# A nanobody against the DRBM domain of Pseudomonas putida ribonuclease 3

This site on the double-stranded RNA-binding (DRBM) domain of Pseudomonas putida ribonuclease 3 posed two chemical problems at once. A helix offered mostly aliphatic side chains to bury, while the neighbouring strands exposed polar groups that would need hydrogen-bond partners once a binder displaced their water.

Target sequence: DPKTRLQEFLQSRSCELPRYEVVDIQGEPHCRTFFVECEVVLLNNKSRGQGVSRRIAEQVAAASALIALGV

Starting nanobody: QLQLVESGGGLVQPGGSLRLSCEASGFILGDYLTYWYRQAPGKQRELVAFISSGGNTYYADSVKGRFTISRDNAKNTVYLQMNSLRPEDTAIYYCVTIVVKDGKVTIYWGKGTPVTVSS

Predicted complex (target, then binder):
Amino acid sequence: DPKTRLQEFLQSRSCELPRYEVVDIQGEPHCRTFFVECEVVLLNNKSRGQGVSRRIAEQVAAASALIALGV
Amino acid sequence: QLQLVESGGGLVQPGGSLRLSCEASGFILGDYLTYWYRQAPGKQRELVAFISSGGNTYYADSVKGRFTISRDNAKNTVYLQMNSLRPEDTAIYYCVTIVVKDGKVTIYWGKGTPVTVSS
Repeated sequence: DPKTRLQEFLQSRSCELPRYEVVDIQGEPHCRTFFVECEVVLLNNKSRGQGVSRRIAEQVAAASALIALGV
Repeated sequence: QLQLVESGGGLVQPGGSLRLSCEASGFILGDYLTYWYRQAPGKQRELVAFISSGGNTYYADSVKGRFTISRDNAKNTVYLQMNSLRPEDTAIYYCVTIVVKDGKVTIYWGKGTPVTVSS
């Protein structure tokens, strides 16, 4: 679970936990896409994800943060 | 076996254009989430653009209006059209597919294709 991995990584560095925010929702009610930003203190830019639910979008954003961190 | 292969990188002058390709084998790209990331030496890896299975797109602020991500399902390929290139776009560009199935997230990477923007 990329959200859990990101949290564990940041805790191992004595850093704040990631902050997630839904920044956009697009599409029809039965086929929505959630856009999420994930803020990580160790990264200069916010990480981003999308998915058919907020939970999935947050998981993708966390995976994107891990990619940027090289972990 | 699942693979992503990037191509289309090279040397280009500032203001120029390149089109990167990411071709998948072993799975259908249109079923999954696909990203382009880039990394310059000594810099953090940066998300450049993102296309969902439904075709929704997202762009980093640094590339909005200059880069376009698209998908050709018949060729099982995702493209990144890069216009008005700047020296700060110099990096190795990676195609990444993030597969979400049954609540599990798996990340597949390409090997990268280098892009140099220099006069």

All structures and outcomes described here were predicted by a model, and none came from an experiment. Residues are numbered sequentially along each chain, not by an antibody scheme.

At the start, the binder's CDR3 and framework covered the target helix from Ile56 to Ala68, while CDR2 reached target Arg48 and Gln50 on the strands. Each mutant was made from, and compared with, the baseline, meaning the best design up to that point.

## The strand face and the adjoining helix

With binder Phe50 to Gln in place, the target was predicted to be engaged far better than by the starting design. Phe50 had no steady contact, whereas the glutamine lay against target Arg48. Binder Ser53 and Tyr58 gained hydrogen bonds to target Gln50 and Asn45 respectively, though binder Gln44 lost one to target Leu42. A flexible polar side chain probably let CDR2 settle onto this polar face. This mutant became the baseline.

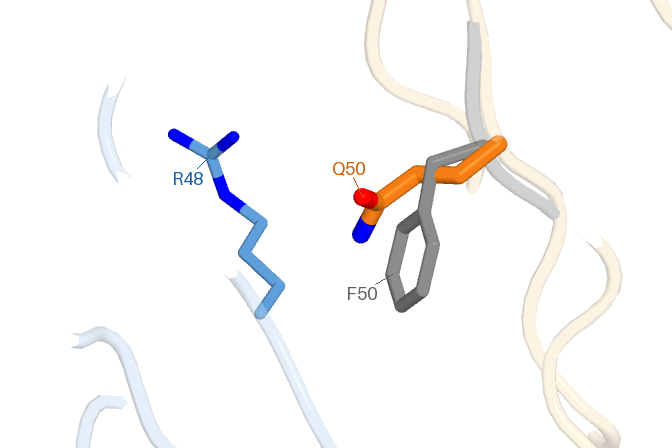
Binder Phe50 to Gln beside target Arg48, with the old binder laid onto the new pose, the old side chain gray, the new one orange and the target blue. These views use one predicted model apiece and draw its polar contacts as dashes; some don't hold up in repeat predictions, and the text doesn't count them.

Introducing Tyr32 to Met and Ser52 to Gly into the binder was expected to weaken binding. Met32 lost the tyrosine's faint contact with target Gln50, and Gly52 gave up the serine's packing against target Phe35. Binder Tyr35 and Tyr37 also lost hydrogen bonds to the target backbone. Neither mutation could be blamed alone.

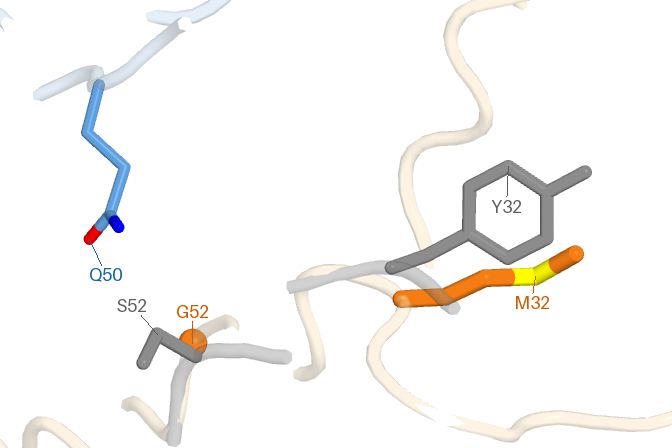
Binder Ser52 to Gly and Tyr32 to Met with target Gln50, the old binder laid onto the new pose.

Carrying Val96 to Lys and Val100 to Ile, the binder was predicted to bind far worse than the baseline. Val96 had grazed target Ile67, and Val100 had rested on target Ile56. The mutant could not be placed reliably, so a penalty for bringing charge near the hydrophobic helix remained conjecture.

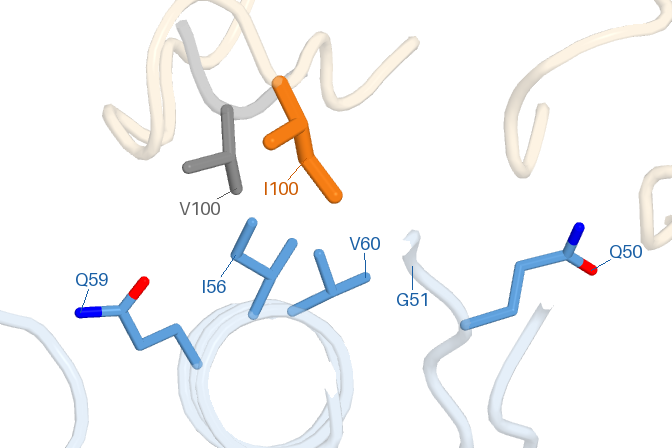
Binder Val100 to Ile with target Ile56, Gln59 and Val60.

## The loops around target Gln50

The prediction was that binder Leu33 to Ile with Gln50 to Phe weakened binding. Ile33 kept the leucine's contacts with target Gly49 and Gln50 and added Arg48, which binder residue 50 still touched. These contacts did not explain the loss, although undoing the earlier glutamine mutation was a likely contributor.

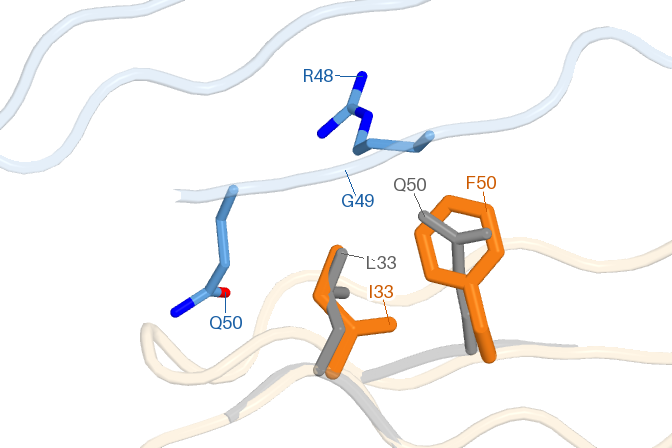
Binder Leu33 to Ile and Gln50 to Phe with target Arg48, Gly49 and Gln50.

With binder Leu33 to Pro and Ser53 to His in place, modelled engagement was worse than the baseline's. Neither new residue held a steady contact, which cost both the leucine's packing on the strand and the serine's hydrogen bonds to target Gln50.

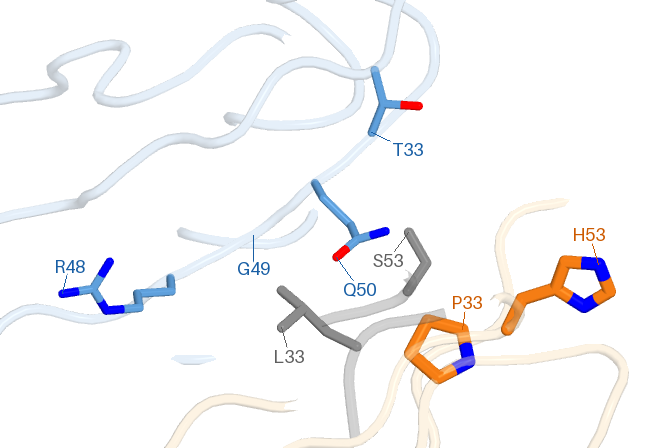
Binder Leu33 to Pro and Ser53 to His with target Thr33, Arg48, Gly49 and Gln50.

When Leu33 to Met was introduced into the binder alone, predicted binding weakened. Methionine reached target Gln50 but no longer Gly49, and binder Tyr58 lost its hydrogen bond to target Asn45. In this background, the unbranched chain apparently fitted the strand less well.

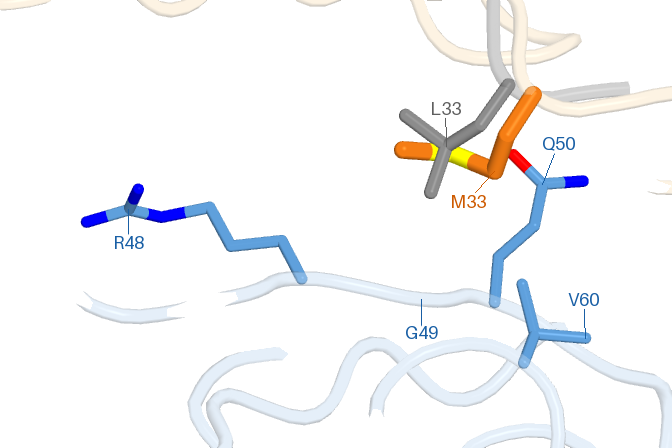
Binder Leu33 to Met with target Arg48, Gly49, Gln50 and Val60.

Carrying Tyr32 to Ser and Ser52 to Tyr, the binder was computed to bind worse than the baseline. Ser32 made no lasting contact, and residue 52 traded target Phe35 for Gln50. Binder Leu33 lost its hold on target Gly49 and Gln50, suggesting that the paired changes unsettled the loops.

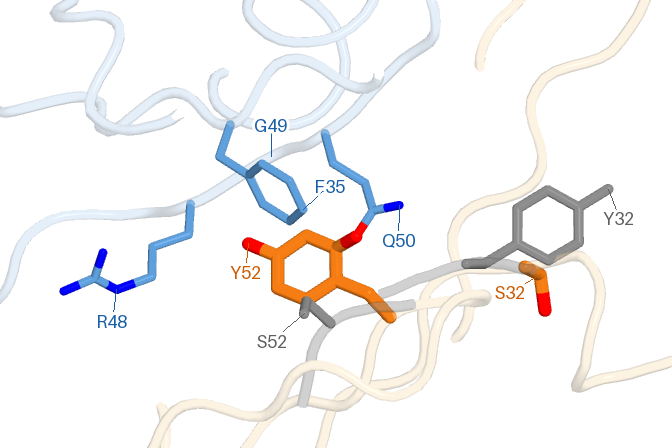
Binder Ser52 to Tyr and Tyr32 to Ser with target Phe35, Arg48, Gly49 and Gln50.

The model indicated that binder Ser53 to Thr greatly weakened binding. Serine had hydrogen-bonded to target Gln50 through both backbone and side chain, whereas threonine only brushed it. Since the hydroxyl was retained, the added branching methyl probably spoiled the bonding geometry.

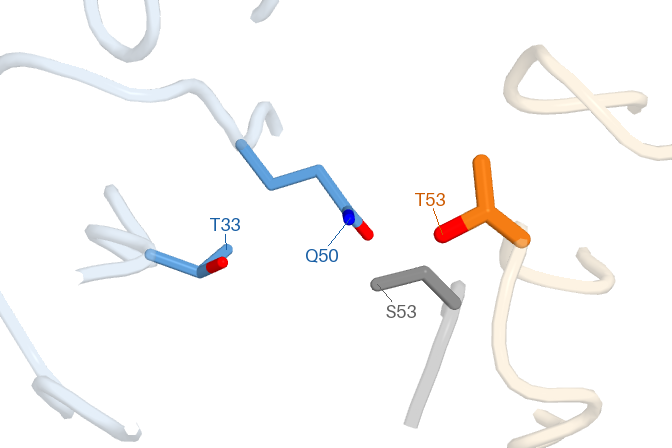
Binder Ser53 to Thr with target Thr33 and Gln50.

## The helix contacts and the rim of the sheet

With binder Ile107 to Val in place, the target was predicted to be engaged about as well as by the baseline. Both side chains lay against target Ile67, so the extra carbon seemed dispensable. Ile107 was retained.

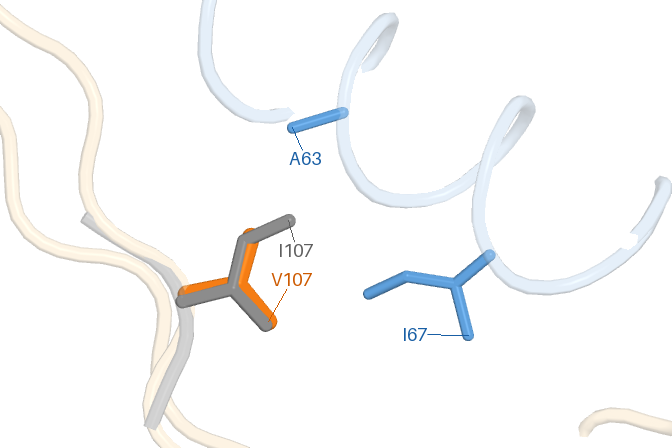
Binder Ile107 to Val with target Ala63 and Ile67.

Introducing Leu33 to Asp and Tyr58 to Trp into the binder lowered its predicted affinity. Asp33 scarcely reached target Gln50, while Trp58 stayed against target Arg48 but lacked the tyrosine's hydrogen bond to Asn45. Both the charge at a packing position and the missing hydroxyl may have contributed.

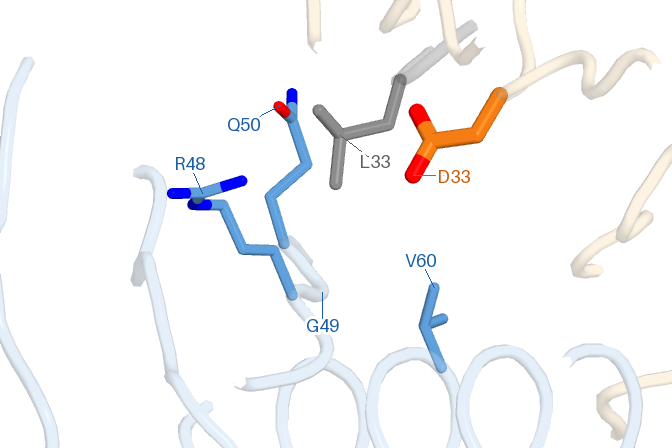
Binder Leu33 to Asp with target Arg48, Gly49, Gln50 and Val60.

Carrying Gln50 to Phe and Val105 to Ile, the binder was expected to bind far worse than the baseline. Ile105 touched target Pro2 and Gln59 just as valine had, and Phe50 still met target Arg48. However, the hydrogen bonds that binder Ser53 and Tyr58 had gained with the glutamine disappeared, which pointed to the reversal at position 50.

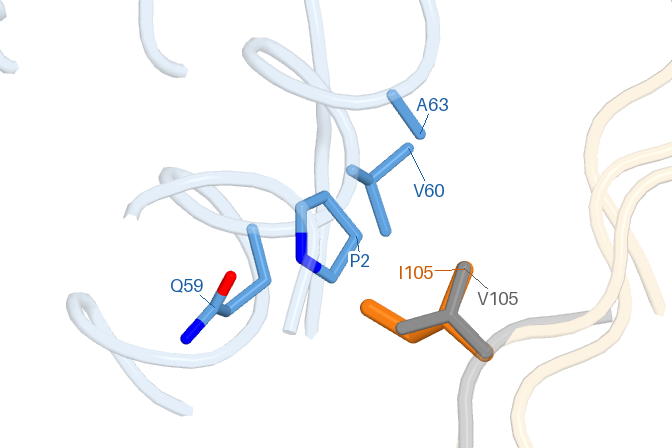
Binder Val105 to Ile with target Pro2, Gln59, Val60 and Ala63.

The prediction for binder Leu33 to Ala with Gly54 to Pro was much weaker binding. Alanine kept contact with target Gln50 but not Gly49, and proline exchanged a glancing contact with target Gln26 for equally faint ones with Thr33 and Gln50. Binder Ser53 lost its side-chain hydrogen bond, perhaps through reduced packing, a stiffer loop or both.

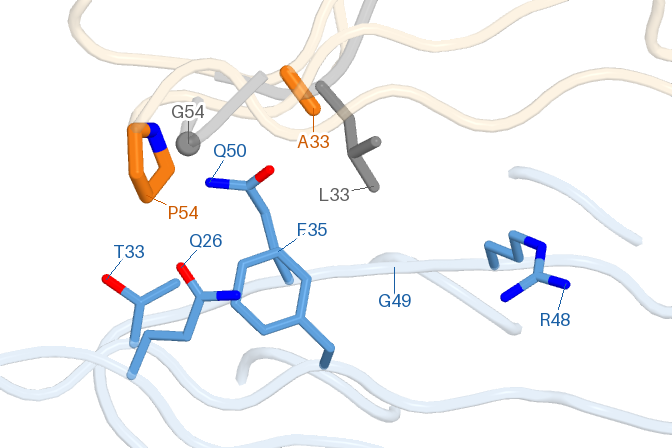
Binder Leu33 to Ala and Gly54 to Pro with target Gln26, Thr33, Gly49 and Gln50.

With binder Asn56 to Ser in place, computed engagement roughly matched the baseline's. Asparagine had skimmed target Asp24 and Gln26, and serine skimmed only Gln26, consistent with a peripheral position. The baseline was unchanged.

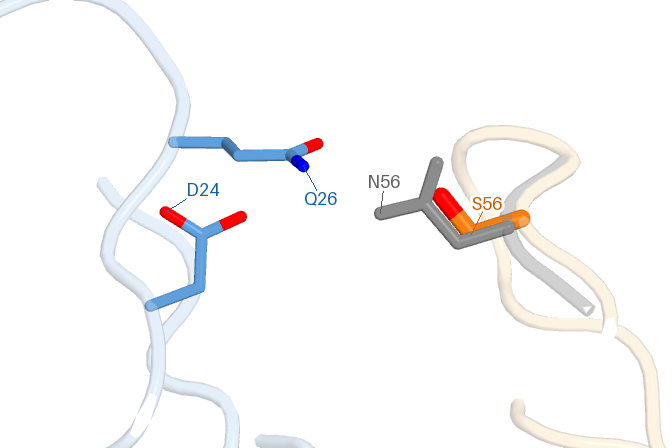
Binder Asn56 to Ser with target Asp24 and Gln26.

When Tyr58 to Trp and Ile98 to Leu were introduced into the binder, predicted binding fell sharply. Trp58 again lacked the hydrogen bond to target Asn45. Leu98 kept target Val60 and Ala63 but lost Ser64 and Ile67, so side-chain shape may have mattered on the helix, although neither mutation was isolated.

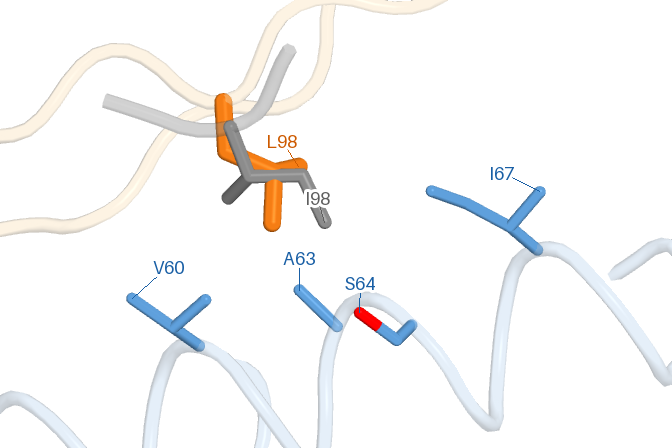
Binder Ile98 to Leu with target Val60, Ala63, Ser64 and Ile67.

Carrying Ser53 to Tyr, the binder was modelled as binding worse than the baseline. Tyrosine leaned on target Gln50 and bonded to its backbone, replacing the serine's hydrogen bonds. Binder Leu33 lost target Gly49, and binder Tyr35 lost its bond to the target Arg48 backbone, suggesting that the larger residue disturbed the fit nearby.

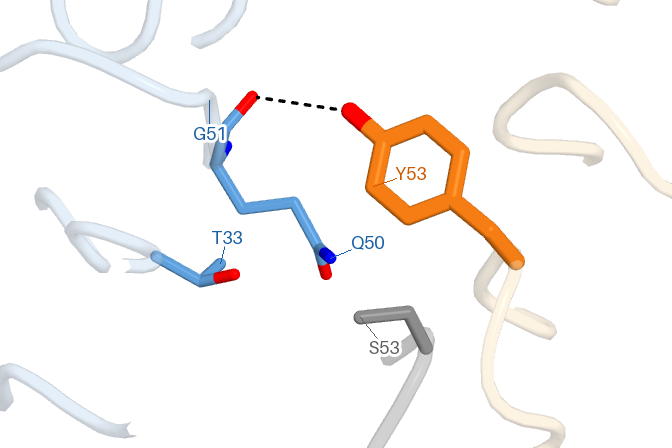
Binder Ser53 to Tyr with target Thr33, Gln50 and Gly51.

## CDR1 and CDR2 along the strands

The model predicted that binder Leu33 to Met with Tyr58 to Gly strengthened binding. Met33 kept target Gly49 and Gln50 and added Arg48 and Val60, bridging strand and helix. Gly58 gave up the bond to target Asn45 and hardly met Arg48, but binder Leu47 now reached target Ser47, and binder Gln50 bonded to the backbone of target Lys46. Because methionine alone had been unfavorable, removing the tyrosine ring probably allowed a seating that suited it. This pair entered the baseline.

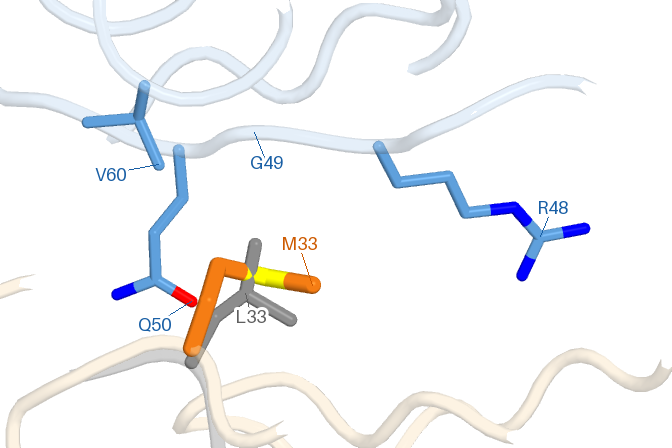
Binder Leu33 to Met with target Arg48, Gly49, Gln50 and Val60.

With binder Gly54 to Val and Asn56 to Ser in place, the target was predicted to be engaged better than by that baseline. Val54 settled against target Gln26 and Phe35, where glycine had made no steady contact, while residue 56 shifted its faint contact from target Gln26 to Arg48. Ser56 alone had been neutral in the earlier background, making the valine's packing the likelier cause. Both mutations were carried forward.

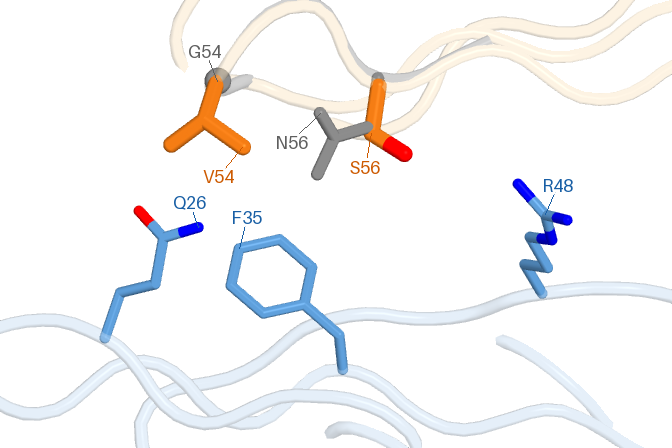
Binder Gly54 to Val and Asn56 to Ser with target Gln26, Phe35 and Arg48.

Introducing Ser53 to His and Val54 to Gln into the binder was expected to weaken binding greatly. His53 preserved hydrogen bonding to target Gln50 and added packing there and on Thr33. Gln54, however, lost the valine's close fit against target Gln26 and Phe35, and the backbone of binder Asp31 lost its bond to target Gln50. These losses apparently outweighed the added contacts.

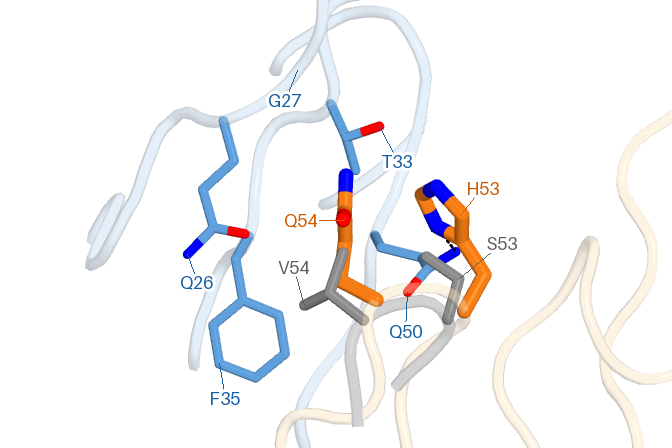
Binder Ser53 to His and Val54 to Gln with target Gln26, Thr33, Phe35 and Gln50.

Carrying Asp31 to Glu and Tyr35 to Leu, the binder was predicted to bind far worse than the baseline. Residue 31 lost its backbone hydrogen bond to target Gln50. Leu35, lacking a hydroxyl, could not replace the tyrosine's bond to the target Arg48 backbone and only grazed Ser64. Either lost anchor could have mattered.

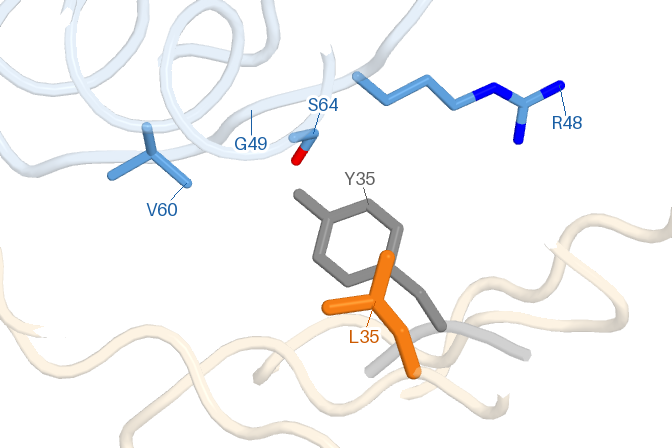
Binder Tyr35 to Leu with target Arg48, Gly49, Val60 and Ser64.

## The whole interface

The best design combined binder Leu33 to Met, Phe50 to Gln, Gly54 to Val, Asn56 to Ser and Tyr58 to Gly. It was predicted to bind far better than the start, with a confidently modelled interface.

Final nanobody: QLQLVESGGGLVQPGGSLRLSCEASGFILGDYMTYWYRQAPGKQRELVAQISSVGSTGYADSVKGRFTISRDNAKNTVYLQMNSLRPEDTAIYYCVTIVVKDGKVTIYWGKGTPVTVSS

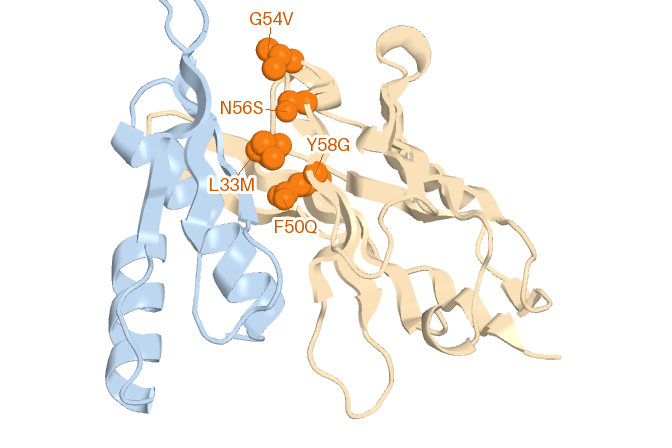
The whole final complex, with the target pale blue, the binder pale orange and the side chains that differ from the start as orange spheres.

On the strands, the predictions favored closely fitted polar groups: binder Gln50 bonding to the backbone of target Lys46 and Arg48, and a small, unbranched Ser53 bonding to target Gln50. Binder Tyr35 and the backbones of Asp31 and Thr57 extended this network. Around it they favored nonpolar packing, with binder Val54 against target Gln26 and Phe35, and binder Met33 spanning strand and helix when paired with Gly58.

On the helix, the favored design kept its original cover. Binder Ile98, Val100 and Ile107 supplied aliphatic surface, with valine tolerated at 107, while framework Tyr37, Arg45 and Trp109 surrounded target Ile67.

The predictions disfavored phenylalanine at binder position 50, threonine or tyrosine at 53, and Met33 while Tyr58 remained. Less certainly, because these came in pairs, they also disfavored proline, alanine or aspartate at 33, leucine at 35 or 98, replacing Ser52, proline or glutamine at 54, tryptophan at 58 and lysine at 96.